Editing a nanobody against a Nocardia DUF4288 protein

A tyrosine is the only aromatic residue at this site on the target, a DUF4288 domain-containing protein from Nocardia. It sits on a strand, beside a helical stretch of acidic, polar and hydrophobic residues. All structures here are predictions, and effects on binding are judged by computation rather than measured.

Target: MAKSPYIAITLFKFTSDAPDHVPLYREDTTLVYAESEEEARELAEVNFRSDEGSYKNEAGDSITVTPTAIIDVTASLTSDLSEGGDLYSRHFRDFEAYSKWETLLDD

Starting nanobody: QVQLVESGGGLVQAGGSLRLSCAASGSISDIKATGWYRQAPGKQRELVATISNSDTTDYADSVKGRFTISRDNAKNTVYLQMNSLKPEDTAVYYCRHFIKNRGVVQAYWGQGTQVTVSS

Modelled complex:
């Protein structure tokens, strides 16, 4: 079977042993090549779990990365990526909630 | 291109031992996990053992206590130590690497190595 592109959306939590720590979250969009959606979910899970761990930042704080959720795994909207195209779409209705969260939205 | 080559298979009597090796070639510094699988004639391929990049291991119930998966990062090689072999362990054994290259996640299969356990 030929591999096809899938999009995985995953969420990670970053916590620190520093005083007054506030958790940071990172949402990743990852390209996964797989022969089926079932395999794509397996690959996404392996990649998601592989980011678990700890490291020291430049200030010497211990940072712990916690895989929090796999949000979505689905076939890319465009199957031949060599020419570009749409990859992923998600619909929603509550723009006020979106505006509170999305810091890249121009005011 | 990533290539996986299994070795260490062969014919062994029941109760014996074999050590399978899975050597990877190419620029693979980003193996996220490795699995060993086996397929007996007329059967579906089944998972035998896995090892993550953090050395977390898991085993199929049928091989727990007899098989051990391990990794040598210096040699870029994953091993499957198979002890107390039974005729039921006869199969082609495949390694599979879960690899992330330049942010893209894929899996690769080896060509397989035959293990035959005689009674």
């Amino acid at each position: 079977m030929a591999k096809s592109p899938y999009i995985a959306i995953t969420l990670f939590k970053f916590t620190s042993d520093a005083p007054d720590h506030v958790p940071l979250y990172r949402e990743d969009t990852t390209l996964v090549y797989a022969e089926s959606e079932e395999e794509a979910r397996e690959l996404a899970e392996v990649n998601f779990r592989s980011d678990e761990g700890s490291y020291k930042n430049e200030a010497g704080d211990s940072i712990t990365v916690t895989p929090t959720a796999i949000i979505d795994v689905t076939a890319s909207l465009t199957s031949d990526l060599s020419e570009g195209g749409d990859l992923y779409s998600r619909h929603f209705r509550d723009f006020e909630a979106y505006s509170k969260w999305e810091t890249l939205l121009d005011d | 291109q990533v290539q996986l080559v299994e070795s260490g298979g062969g014919l062994v009597q029941a109760g014996g031992s074999l050590r399978l090796s899975c050597a990877a070639s190419g620029s693979i510094s980003d193996i996220k996990a490795t699995g060993w699988y086996r397929q007996a004639p007329g059967k579906q391929r089944e998972l035998v053992a896995t090892i993550s990049n953090s050395d977390t291991t898991d085993y199929a119930d049928s091989v727990k206590g007899r098989f051990t998966i391990s990794r040598d990062n210096a040699k870029n090689t994953v091993y499957l130590q198979m002890n107390s072999l039974k005729p039921e362990d006869t199969a082609v054994y495949y390694c599979r690497h879960f690899i992330k290259n330049r942010g893209v996640v894929q899996a690769y299969w080896g060509q397989g190595t035959q293990v035959t356990v005689s009674s």

Numbering is sequential along each chain, not an antibody scheme. Edits are always in the nanobody, whose binding loops are CDR1, CDR2 and CDR3. Each design is compared with the parent, the best design so far.

Q: Tyr108 in CDR3 grazes target Lys3. Does Y108P weaken or strengthen predicted binding?

A: It weakens it greatly, leaving no reliable model of the complex. So faint a contact hardly explains this; proline may distort the neighbouring backbone.

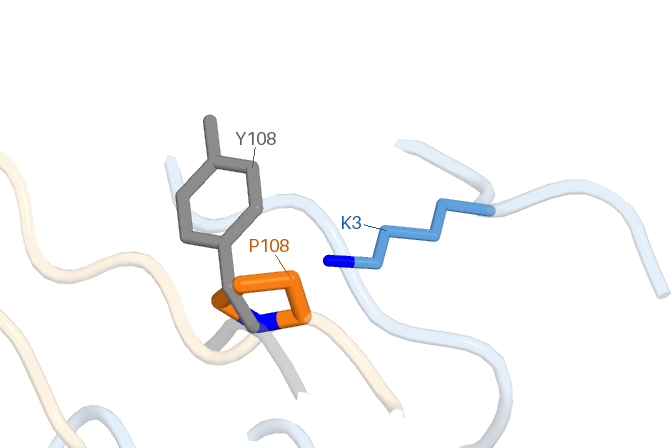
Y108P near target Lys3, with the old side chain gray, the new one orange and target residues blue. Each close-up shows one of several predicted models, with close polar atoms joined by dashes; the text counts only contacts that most of the models share.

Q: Ala33 in CDR1 brushes target Val46, and Asn53 in CDR2 rests on target Ser50. Val105 in CDR3 makes backbone-to-backbone hydrogen bonds with target Leu31 and Tyr33 and packs against Leu43 and Asn47. Is the A33T, N53W, V105I design a poorer binder than the parent?

A: Yes, it is predicted to be far poorer, with no convincing placement. Each edit adds bulk, so crowding is plausible, but none can be singled out.

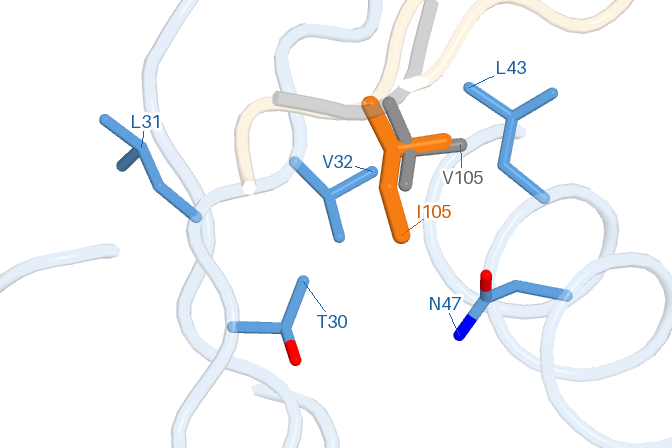
V105I with target Leu31, Val32, Leu43 and Asn47.

Q: Gly103 in CDR3 lightly touches target Thr30 and Leu31. Does G103I, with A33L and V105I, compromise predicted binding?

A: Yes, severely, and the binding position becomes uncertain. Extra bulk or the loss of glycine's flexibility could be responsible.

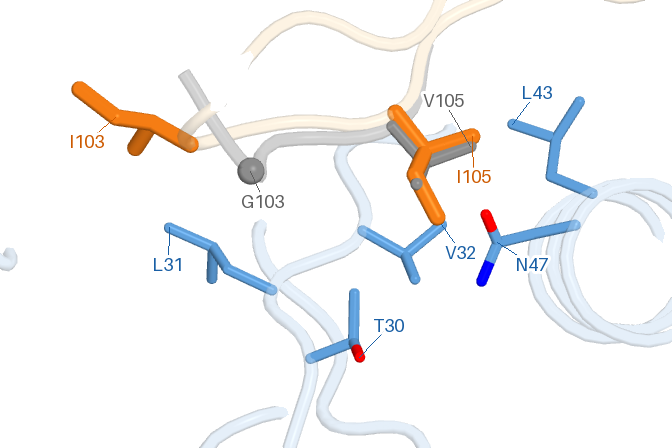
V105I and G103I with target Thr30, Leu31, Leu43 and Asn47.

Q: In CDR3, Phe98 lies against target Glu42, Leu43 and Val46, while Gln106 hydrogen-bonds to target Lys3 and rests on Tyr33. What do F98Y, V105R and Q106E do to predicted affinity?

A: They lower it sharply, and no trustworthy complex emerges. Burying arginine's charge in valine's place may be costly, though the other edits could contribute.

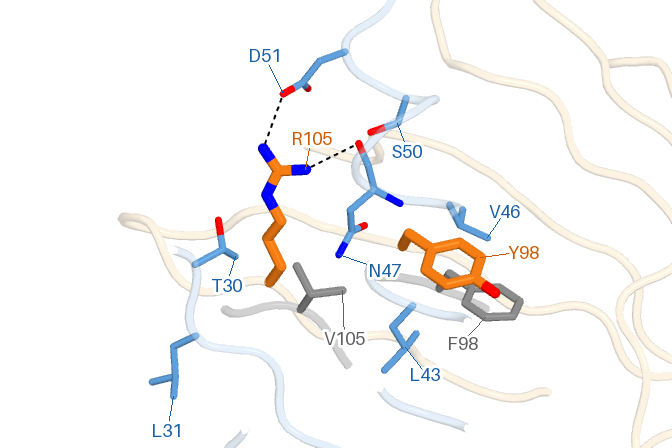
V105R and F98Y with target Leu31, Leu43, Val46 and Asn47.

Q: G103N and V105S put polar side chains at nanobody positions along the target strand. Is this version a better binder?

A: No, it is predicted to be much poorer, without a dependable pose. Serine may give up valine's hydrophobic packing, or asparagine may constrain the loop.

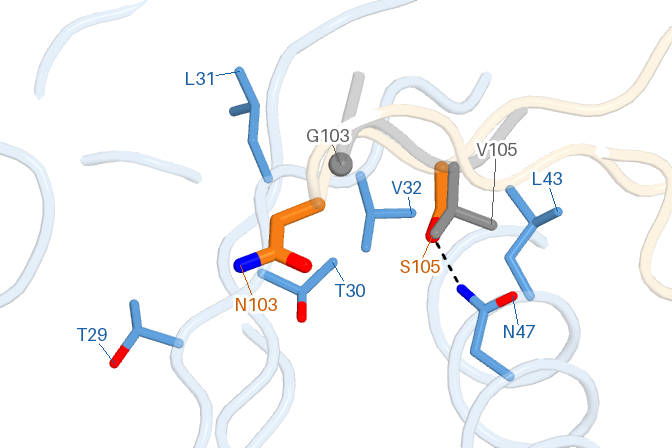
V105S and G103N with target Thr30, Leu31, Leu43 and Asn47.

Q: Nanobody Val105 sits between the target's strand and helix. Does V105W alone weaken or strengthen predicted binding?

A: It weakens it drastically, and the model cannot place the nanobody with confidence. The space probably cannot hold tryptophan while the backbones stay paired.

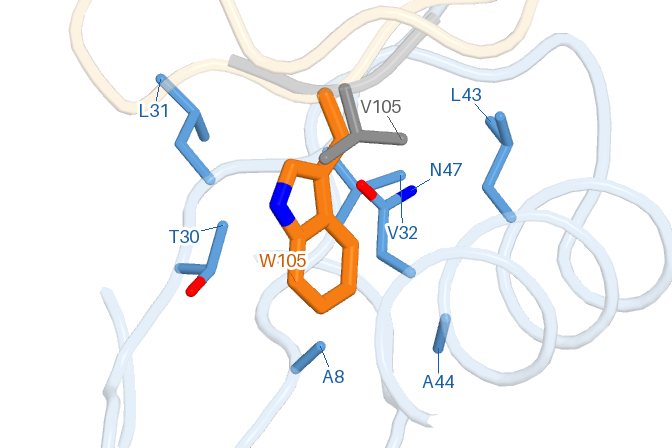
V105W with target Leu31, Val32, Leu43 and Asn47.

Q: Lys100 in CDR3 hydrogen-bonds to and leans on target Asn47. Is the K100L, G103Y, Q106T design a poorer binder?

A: Yes, far poorer in prediction, with no reliable pose. Leucine cannot make lysine's side-chain bond, threonine may not reach target Lys3, and tyrosine may crowd the loop.

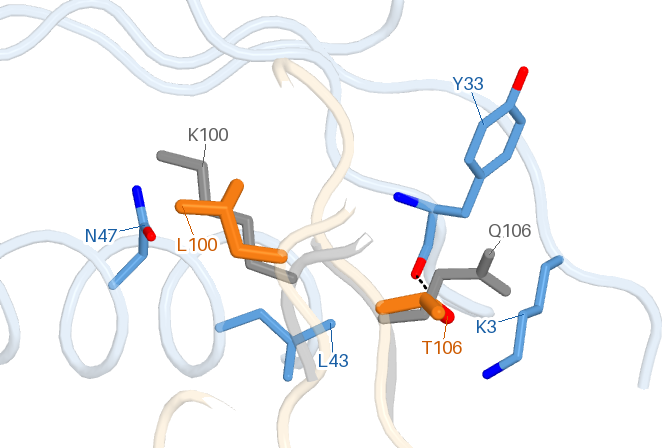
Q106T and K100L with target Lys3, Tyr33, Leu43 and Asn47.

Q: Lys32 in CDR1 rests on target Ser50, and Val104 in CDR3 on target Leu31 and Tyr33. Do K32E, G103A and V104S compromise predicted binding?

A: Yes, heavily, and no credible complex forms. Glutamate near target Asp51 may be repelled, and serine offers little hydrophobic surface.

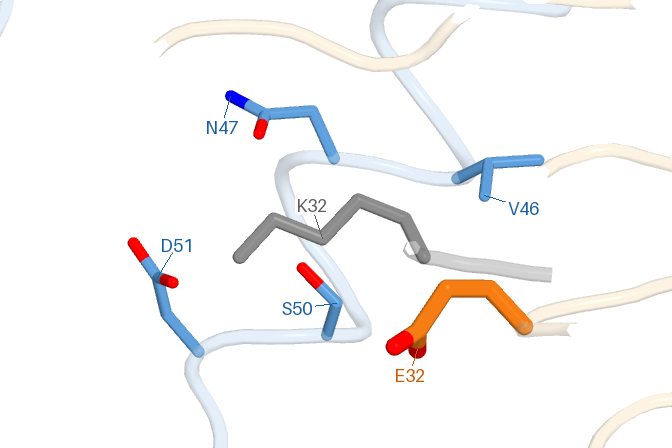
K32E with target Val46, Asn47, Ser50 and Asp51.

Q: The backbone of Ala107 in CDR3 hydrogen-bonds to target Lys3. What does A107V, with A33G and V104F, do to predicted affinity?

A: It lowers it greatly, leaving the pose unresolved. Larger CDR3 side chains might disturb the strand pairing, but the edits cannot be separated.

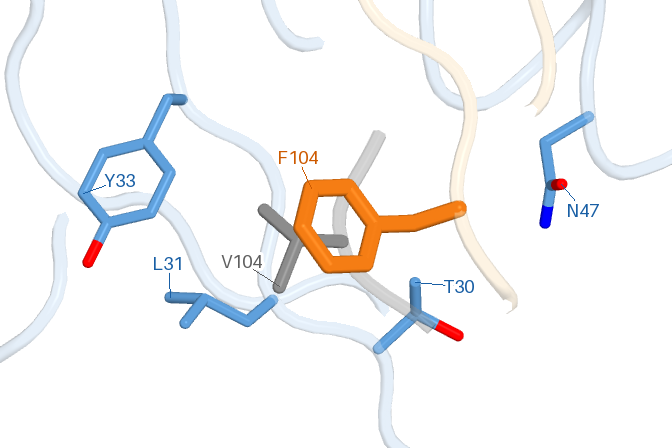
V104F with target Thr30, Leu31, Tyr33 and Asn47.

Q: Nanobody Phe98 presses its ring against target Glu42, Leu43 and Val46. Is the F98S version a better binder?

A: Yes, it is predicted to be better and becomes the parent. Serine only skims Leu43 and Val46. Nanobody Val105 gains packing on target Val32, and Ala107 on target Leu43, while Lys100 loses its bond and packing with target Asn47. Removing the ring may let CDR3 settle more comfortably.

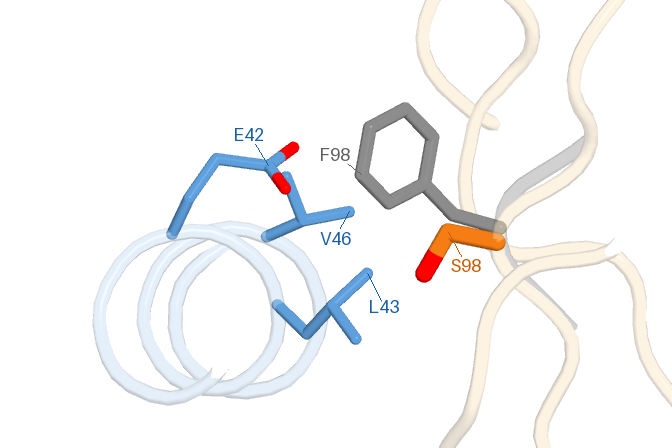
F98S with target Glu42, Leu43 and Val46.

Q: Arg96 in CDR3 forms salt bridges with target Glu39 and Glu42, and Val105 still pairs with the strand. Do R96N and V105I weaken or strengthen predicted binding?

A: They weaken it greatly, with no convincing pose. Neutral asparagine cannot keep the salt bridges, though isoleucine may share the blame.

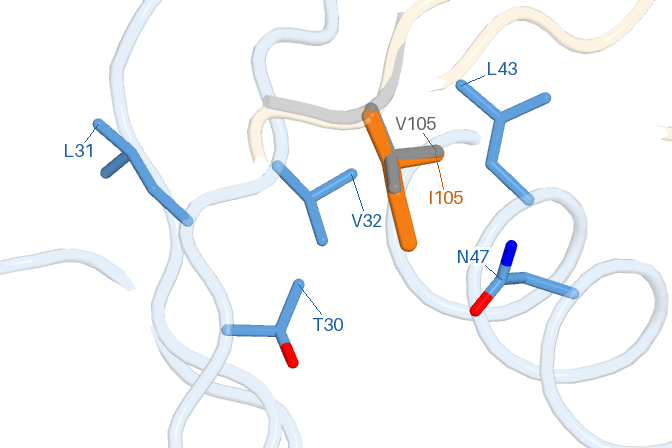
V105I with target Leu31, Val32, Leu43 and Asn47.

Q: R96P alone replaces that same bridging arginine. Is this design a poorer binder?

A: Yes, much poorer by prediction, and its placement is unreliable. Losing the charge is a likely cause, although proline may also disrupt the nanobody's backbone.

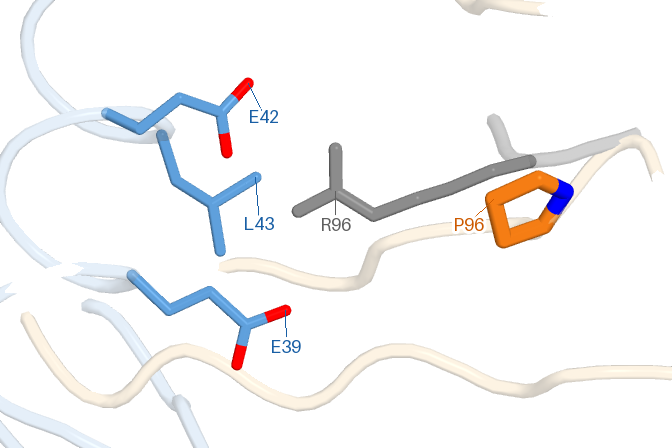
R96P laid onto the parent's pose, with target Glu39, Glu42 and Leu43.

Q: Nanobody Ser98 skims target Leu43 and Val46, Lys100 now only grazes target Asn47, and Val104 covers target Leu31 and Tyr33. Do S98V, K100M and V104F compromise predicted binding?

A: Yes, severely. Val98 packs against Leu43 and Val46, Met100 brushes target Thr30 and Asn47, and Phe104 keeps valine's partners. Nanobody Lys32 gains a hydrogen bond to Asn47, while Val105 loses its packing on Leu43. These contacts do not readily explain so large a drop.

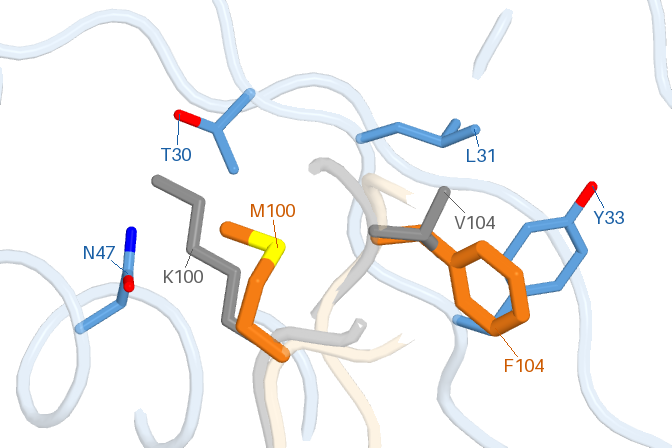
V104F and K100M with target Thr30, Leu31, Tyr33 and Asn47.

Q: Nanobody Ala107 now packs on target Leu43 as well as bonding to Lys3. What does A107Q do to predicted affinity?

A: It lowers it steeply, and no dependable complex results. Glutamine is probably too long for the space beside the helix.

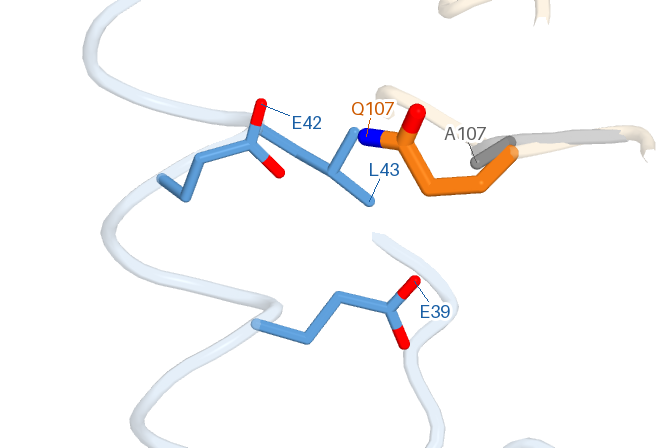
A107Q laid onto the parent's pose, with target Glu39, Glu42 and Leu43.

Q: Nanobody Val105 pairs with the strand and nestles against target Val32, Leu43 and Asn47. Is the V105F version a better binder?

A: No, it is predicted to be far poorer, with an uncertain pose. As with tryptophan, the ring seems too large.

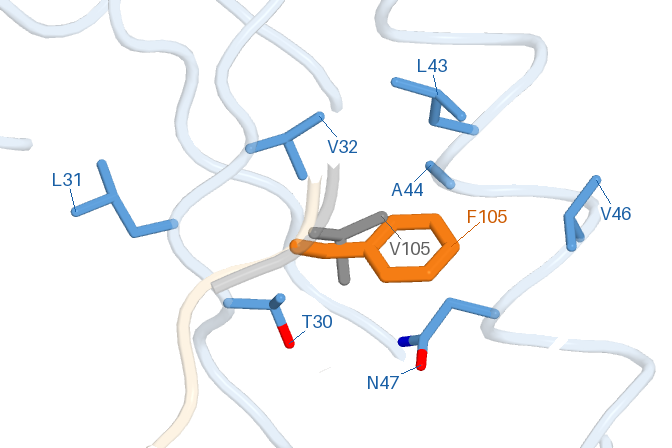
V105F with target Leu31, Val32, Leu43 and Asn47.

Q: Nanobody Lys32 hydrogen-bonds to and rests on target Ser50, while Ser54 in CDR2 has no lasting contact. Do K32R and S54K weaken or strengthen predicted binding?

A: They strengthen it, and both carry forward. Arg32 forms a salt bridge with target Asp51, hydrogen-bonds to Asn47, and holds Ser50 through packing and a backbone bond. Lys54 bonds to the backbone of target Ser50 and Glu52, while nanobody Val105 loses its packing on target Val32. Long, positive side chains plausibly suit this acidic end of the helix, though neither edit is tested alone.

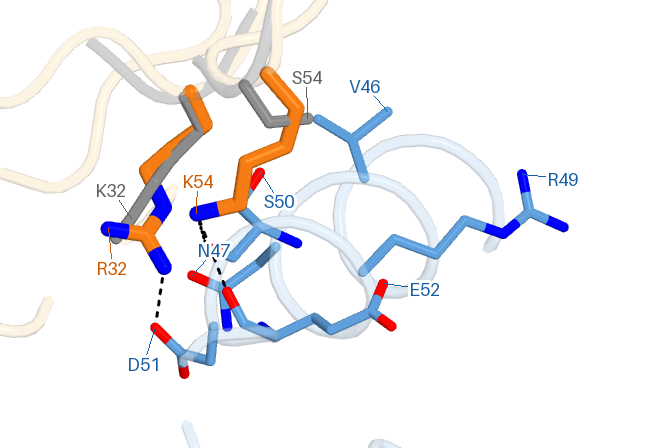
K32R and S54K with target Asn47, Ser50, Asp51 and Glu52.

Q: Thr34 in CDR1 and Arg102 in CDR3 have no persistent target contact, and Ser98 skims target Leu43 and Val46. Is the T34Q, S98I, R102E design a poorer binder?

A: No, it is predicted to be better, and all three edits stay. Ile98 packs against Leu43 and Val46, while Gln34 and Glu102 make no lasting contact. Isoleucine may fill the space without a ring's bulk, but valine packed there too in a much poorer design, so the credit remains shared.

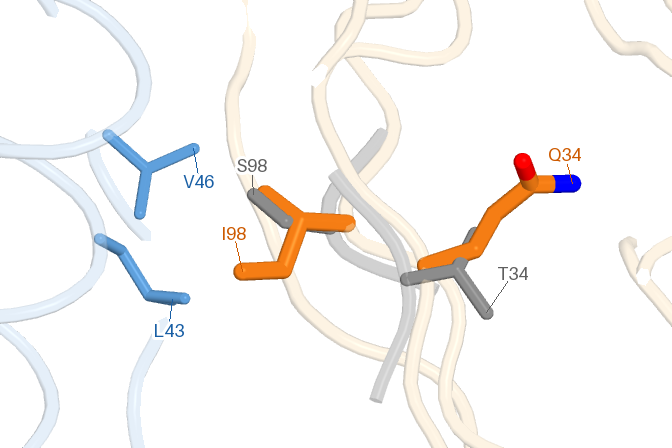
S98I and T34Q with target Leu43 and Val46.

This design is the best overall. It differs from the start by K32R, T34Q, S54K, F98I and R102E, and is predicted to bind far better, with a confidently modelled interface.

Final nanobody: QVQLVESGGGLVQAGGSLRLSCAASGSISDIRAQGWYRQAPGKQRELVATISNKDTTDYADSVKGRFTISRDNAKNTVYLQMNSLKPEDTAVYYCRHIIKNEGVVQAYWGQGTQVTVSS

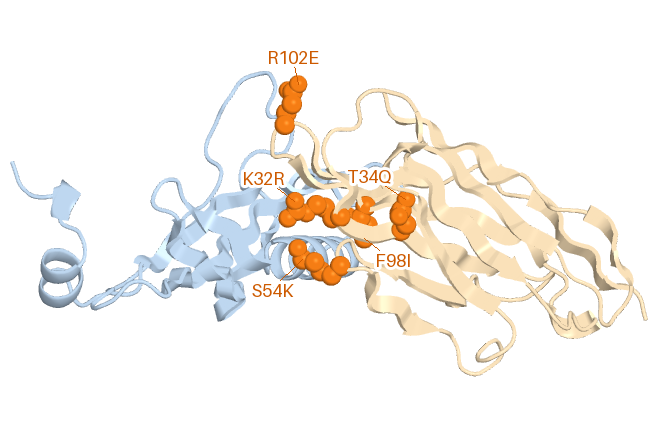
The final complex, with the target pale blue, the nanobody pale orange and side chains that differ from the start as orange spheres.

The predictions favor a CDR3 that pairs its backbone with target Leu31 and Tyr33 through a compact Val105. Beside it, the best design keeps hydrophobic Val104 on the strand, Gln106 bonded to target Lys3, and a small Ala107 against target Leu43. At nanobody position 98, facing target Leu43 and Val46, serine is favored over phenylalanine, and isoleucine fits in the best combination.

The predictions also favor positive charge along the helix: nanobody Arg96 for target Glu39 and Glu42, Arg32 for Asn47 and Asp51, and Lys54 for the backbone at Ser50 and Glu52, with nanobody Asn53 also holding Ser50. They argue against rings at nanobody position 105, glutamine at 107, and proline at 96 or 108. Every design replacing Val105 or Gly103 fares badly, though Gly103 is only ever changed alongside other residues.